Side-chain substitutions in a minibinder against a Knr4/Smi1-like protein

Our starting design was a 65-residue minibinder that laid a long N-terminal loop and two helices against its target, a Knr4/Smi1-like domain-containing protein from Bacillota. Every structure and effect on binding I describe was computed, not measured.

The target: MSKIVTWKNSNGKLLGNEIVDAEKQLNVKFPQDYIEVVSENDGGYPHPNKFKFNDKEEVFNNLISFKEDDYSNIFEVLEDVFDRIVKGVIPIAEDPFGNLICFDFRDKKVPNVIFWNHEVADKDSEKSILFICETFTELLNMLY

The starting binder: QAGFRRIPRRPFTTQEKIEWLAGYVKALRESGESDEEVDEFIEMVRQKYPDEFFERFLRYVEENQ

Predicted starting complex, target first:
């Protein structure tokens, strides 16, 4: 049973093929639990929004949007970071400090959830990636 | 709400990062967040960065209220 998360300031419900089109372009299949949340709350801000991993407190600021008219949609985010992010790591949320929460699809169909540290990525792409948890729902259950 | 600005995803200079984080504080205040919520974010900045950075950041926030 998951925690109750309230999503604020979203772009609302996705009415088109935005997620399917993104899956095709990125050659991935997003997990259904993530799709159910983001399709209703595109670009939304969760409350509560803090979580801990590796003995550090972090913030889930907002979901990355699938809407073309969102200035920080998934393709704009990928264009900003493509030269520093490992192929197969797909952004799904961002924090206030310029880091990303991502699905890690490397060599697997069902991704786990990782943290991408933008400060480290220029120097060492492997050290920029830290494991958070196995699923999107598990991540939401970590929020407090 | 905080985070409506495009969040930069390339490494900043120290000054650019200070300005970004101070802008985030301003956005929290303008969105009507409590003083406690703002203080929590400021504490996160303190924990993530060296003391010299944090002192510069605080000074910038105060000067650009």
């Amino acid at each position: 049973m998951s925690k109750i998360v309230t999503w604020k300031n979203s772009n609302g419900k996705l009415l088109g093929n935005e997620i399917v089109d993104a899956e095709k372009q990125l050659n991935v299949k997003f997990p259904q639990d993530y799709i159910e949340v983001v399709s209703e709350n595109d670009g939304g801000y969760p409350h509560p929004n803090k979580f801990k991993f590796n003995d550090k407190e972090e913030v889930f600021n907002n979901l990355i949007s699938f809407k073309e008219d969102d200035y920080s949609n998934i393709f704009e985010v990928l264009e900003d970071v493509f030269d520093r992010i490992v192929k197969g790591v797909i952004p799904i949320a961002e924090d206030p400090f310029g880091n990303l929460i991502c699905f890690d699809f490397r060599d697997k169909k069902v991704p786990n959830v990782i943290f991408w540290n933008h400060e480290v990525a220029d120097k060492d792409s492997e050290k920029s990636i830290l494991f958070i948890c196995e699923t999107f729902t598990e991540l939401l259950n970590m929020l407090y | 709400q905080a985070g409506f600005r495009r969040i930069p995803r390339r490494p900043f200079t120290t000054q650019e990062k200070i300005e970004w984080l101070a802008g985030y504080v301003k956005a929290l205040r303008e969105s009507g967040e409590s003083d406690e919520e703002v203080d929590e974010f400021i504490e996160m900045v303190r924990q993530k960065y060296p003391d010299e950075f944090f002192e510069r950041f605080l000074r910038y926030v105060e000067e650009n209220q």

In the binder's loop, Arg6 and Arg9 paired with target acids. From its helices, Trp20, Leu21, Tyr24, Phe41 and Met44 gathered around the target's Pro96 and Phe97, with salt bridges alongside. I will compare each variant with its parent, meaning the best design up to that point.

With R9K, the binder was predicted to grip the target better. Arg9 had rested against the target's Val77 and Val81 and formed salt bridges with Asp80 and Glu94. Lysine kept only the backbone hydrogen bond to target Arg84, while binder Phe4 picked up target Tyr71. Those contacts don't readily explain the gain, but Lys9 was carried forward.

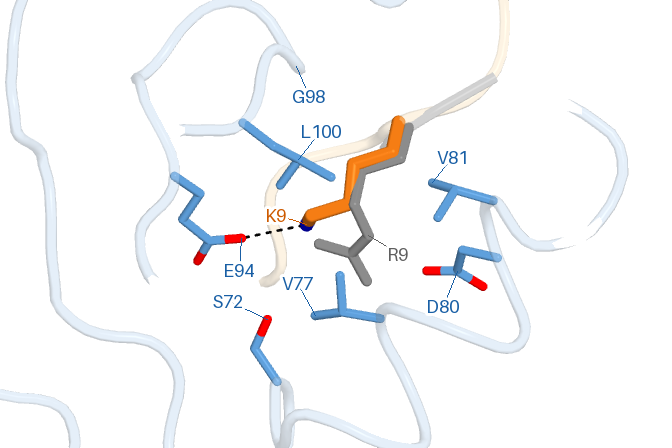
R9K near target Val77, Asp80, Val81 and Glu94, with the old side chain gray, the new one orange and target residues blue. Each close-up shows one of several predicted models, with close polar atoms joined by dashes; the text counts only contacts that most of the models share.

Next came E40H, in the second helix, and modelled binding was stronger than the parent's. The glutamate's salt bridge to target Lys50 went, but histidine still lay against that lysine and also hydrogen-bonded to target Glu57, a neighbour that probably suits histidine better than another acid. This became the parent.

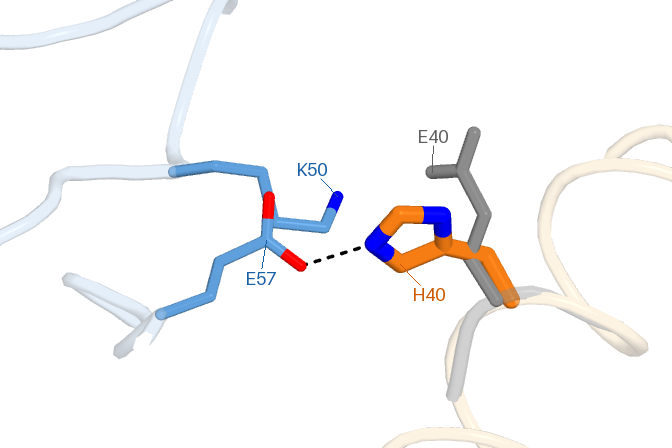
E40H beside target Lys50 and Glu57.

The takeaway for E37Y was that predicted binding held steady. This second-helix position traded a salt bridge with target Lys50 for a hydrogen bond to target Asn49, apparently an even exchange. Glu37 stayed.

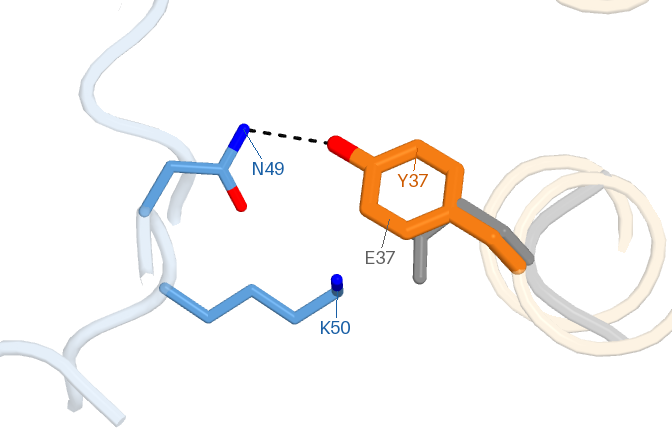
E37Y with target Asn49 and Lys50.

F4Y was expected to leave binding unchanged. In this parent, loop residue Phe4 had no lasting contact with the target, and adding a hydroxyl created none. The substitution was not kept.

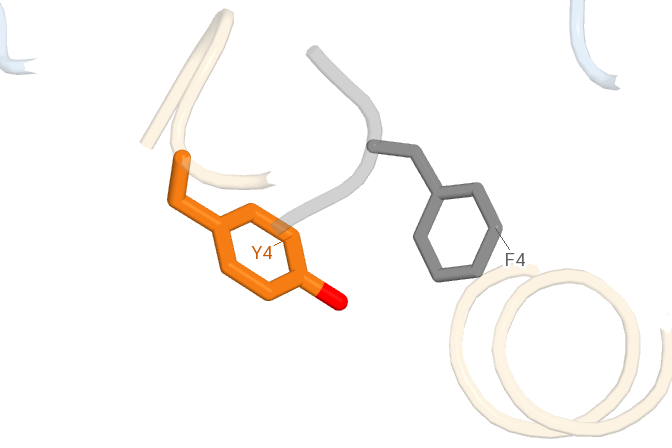
F4Y, with the old binder laid onto the new pose and no target residue close enough to draw.

The Y49L variant was a worse binder than the parent in the prediction. Tyr49, in a loop after the second helix, had touched target Phe97 and hydrogen-bonded to target Glu119. Leucine, shorter and without a hydroxyl, did neither, so tyrosine remained.

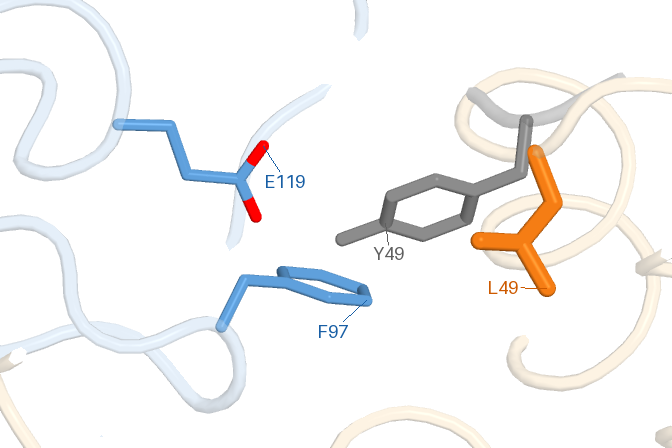
Y49L with target Phe97 and Glu119.

With R5M, the computed grip was about the same. Arg5, in the long loop, had only grazed target Glu94, so there seemed little to lose when methionine found no regular partner. The parent was retained.

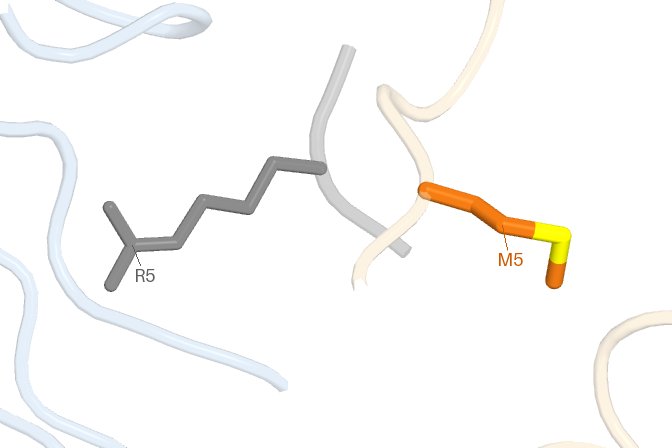
R5M, with the old binder superimposed on the new pose and no target residue within drawing range.

On evaluation, H40N was predicted to bind more weakly than the parent. Asparagine merely brushed target Lys50 and lost both the packing and the hydrogen bond with target Glu57. Being polar was apparently insufficient without the reach of the ring, and His40 stayed.

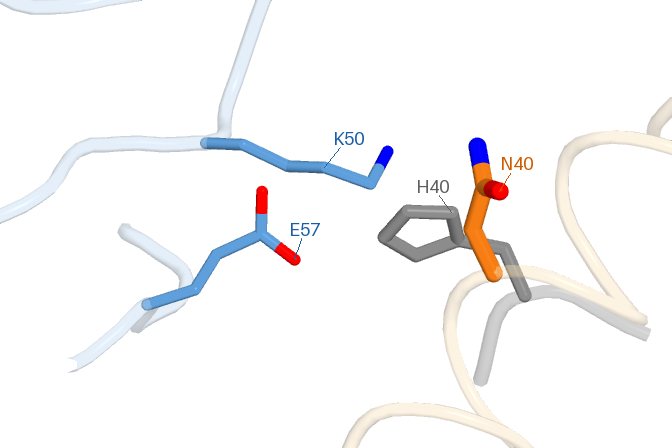
H40N beside target Lys50 and Glu57.

For I7P, the upshot was that modelled binding improved. Isoleucine had touched the target's Val81, Gly98 and Leu100; proline exchanged Gly98 for Val77. Its compact ring may suit this hydrophobic patch while also restraining the binder's loop. Pro7 joined Lys9 and His40 in the parent.

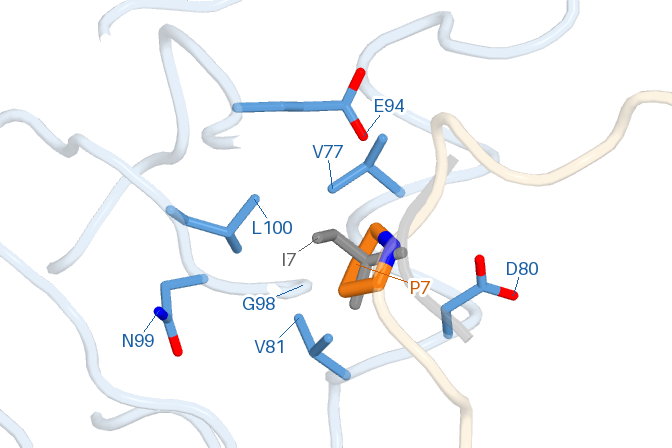
I7P among target Val77, Val81, Gly98 and Leu100.

M44Y was expected to weaken binding greatly. Met44, on the second helix, had lain across the target's Glu57, Glu58, Val59 and Phe97. With tyrosine, the binder could not be placed reliably, so I can only suggest that a bulky, rigid ring fitted poorly. It was dropped.

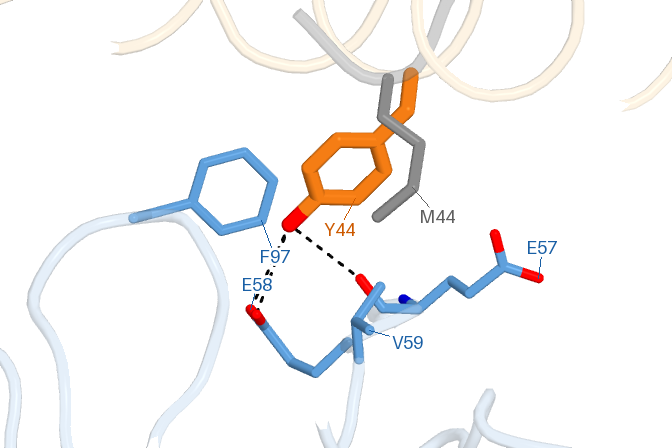
M44Y with target Glu57, Glu58, Val59 and Phe97.

The M44V variant was a far worse binder than the parent, as modelled. Valine still reached target Phe97 but lost the strand from Glu57 to Val59. Taken with tyrosine, this suggests the site needs both length and flexibility. Methionine stayed.

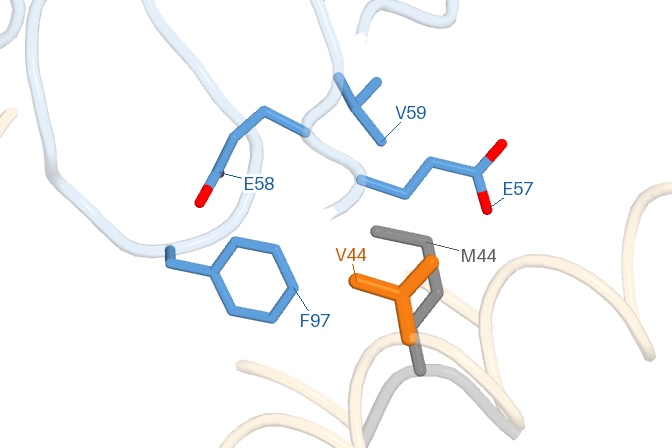
M44V with target Glu57, Glu58, Val59 and Phe97.

With F41Y, the predicted grip was far worse. Either ring on the second helix contacted target Pro96 and Phe97, so the cost may lie in burying a hydroxyl. The binder's loop also changed: Arg10 came close to the like charge of target Arg84, and Pro8 lost its backbone hydrogen bond to that residue. Phe41 was retained.

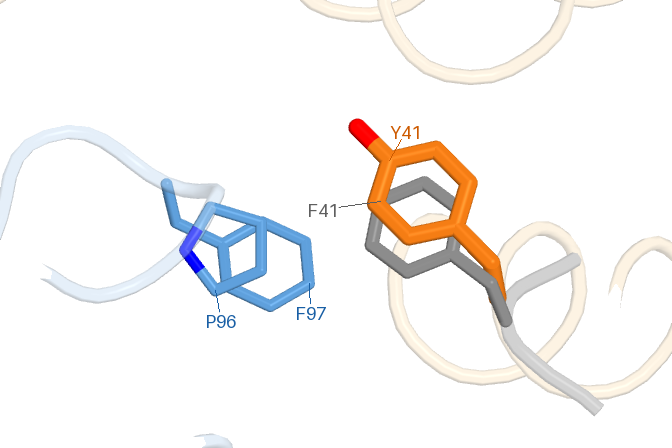
F41Y against target Pro96 and Phe97.

Then came F4K, which was computed to bind far more strongly than the parent. Where phenylalanine had no settled partner, lysine formed a salt bridge with target Asp70, hydrogen-bonded to the backbone of target Gly43, and ran along the target's Tyr45, Asn62 and Ser72. Binder Ala2 and Arg5 also gained backbone hydrogen bonds, to target Asn61 and Glu94 respectively. A flexible chain with a positive tip seems to have anchored the loop as neither aromatic ring had. This became the parent.

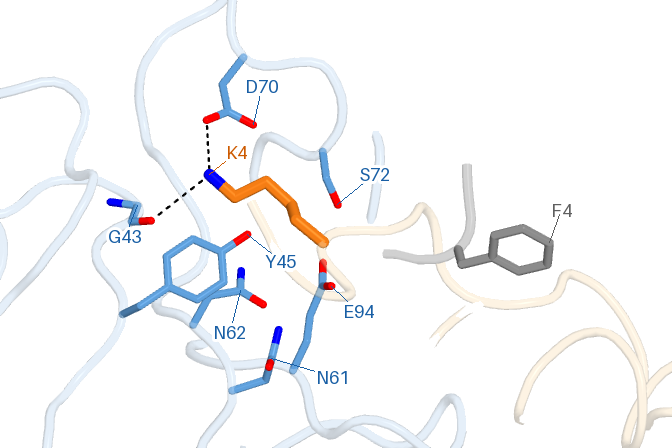
F4K among target Gly43, Tyr45, Asn62, Asp70 and Ser72, with the old binder laid onto the new pose.

The takeaway for G3V was that predicted binding deteriorated. Glycine had skimmed the target's Asn61, Asn62 and Glu94. Valine made a backbone hydrogen bond to Asn61, but binder Ala2 lost its own, and binder Arg6 lost packing against target Glu76 and Asp80. The loop may need glycine's freedom here, and Gly3 stayed.

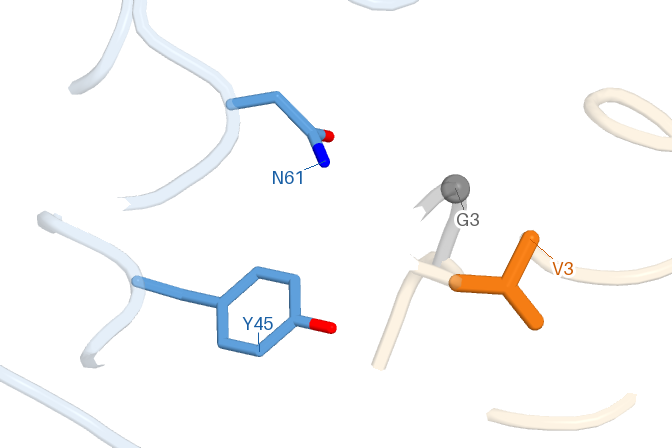
G3V near target Tyr45 and Asn61.

The expectation for F12I was much weaker binding. Loop residue Phe12 had leaned on target His118, whereas isoleucine held no steady contact. The pose shifted, and binder Lys4 came away from target Tyr45 and Asn62, suggesting that the ring helped position the whole loop. The parent stood.

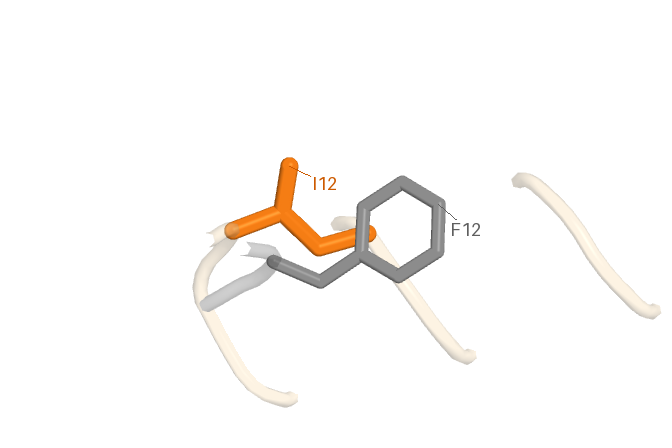
F12I, with the old binder overlaid on the new pose and no target residue near enough to show.

The R5M variant, now made on the Lys4 parent, was predicted to be a worse binder. Here Arg5 made a backbone hydrogen bond to target Glu94 and also bonded to the backbone of target Pro96; methionine simply rested against Pro96. A previously neutral substitution had become costly, probably because the arginine now had partners to lose. Arg5 stayed.

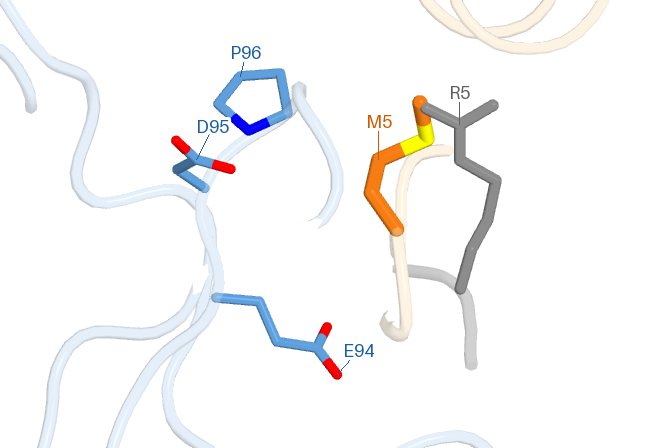
R5M beside target Glu94, Asp95 and Pro96.

With W20R, in the first helix, the modelled grip was worse. Arginine preserved tryptophan's hydrogen bond to the backbone of target Pro96, but not its packing against Phe97 and Gly98. The broad ring therefore seemed to matter beyond the hydrogen bond, and Trp20 was kept.

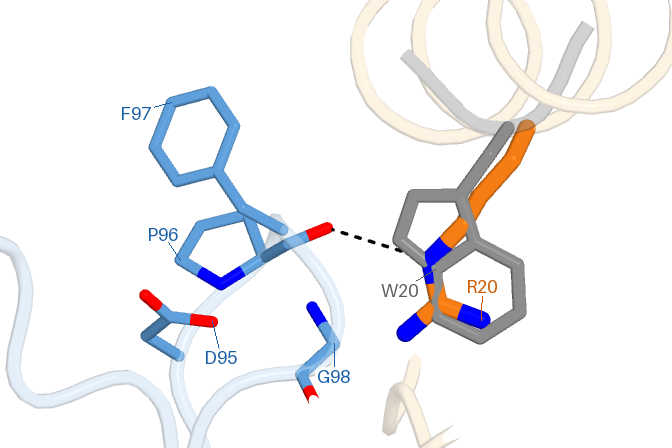
W20R with target Pro96, Phe97 and Gly98.

When F41V was evaluated, computed binding was weaker than the parent's. Valine lost the phenylalanine's contacts with target Pro96 and Phe97, presumably because it was too short to reach them. Phe41 remained.

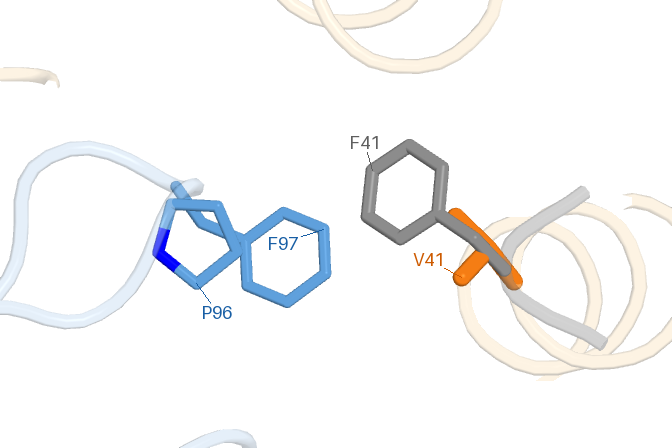
F41V with target Pro96 and Phe97.

The best design overall was thus F4K+I7P+R9K+E40H, which had a confidently modelled interface and was predicted to bind far better than the start.

Its sequence: QAGKRRPPKRPFTTQEKIEWLAGYVKALRESGESDEEVDHFIEMVRQKYPDEFFERFLRYVEENQ

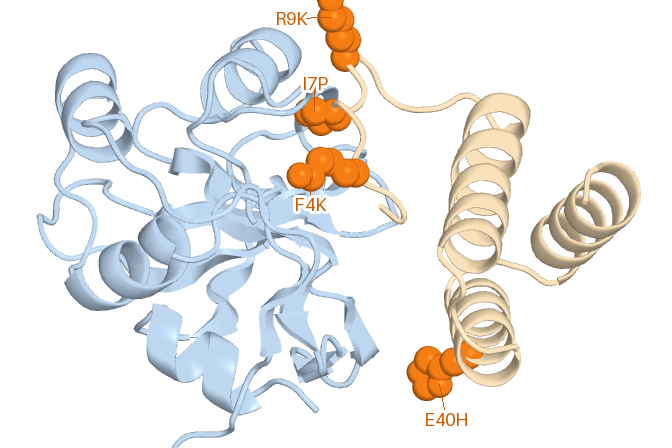
The whole final complex, with the target pale blue, the binder pale orange and the side chains that differ from the start as orange spheres.

So what does this target want from a binder? Around its Pro96 and Phe97, the predictions favored closely fitted, largely hydrophobic side chains: tryptophan at binder position 20, phenylalanine at 41, a long, flexible methionine at 44 and tyrosine at 49. Beside that core, they favored histidine at 40, which spanned target Lys50 and Glu57.

Along the binder's loop, the largest predicted gain came from lysine at 4, reaching target Asp70. The predictions also favored glycine at 3, a hydrogen-bonding arginine at 5 once Lys4 was present, proline at 7 against the target's valines, lysine over arginine at 9, and an aromatic ring at 12 against target His118.

They argued against replacing the contacting rings with smaller side chains, putting arginine at 20, adding a hydroxyl at 41, or making 44 either short or bulky. And because the loop's contacts changed together, a substitution that looked harmless in one parent could not be assumed harmless in another.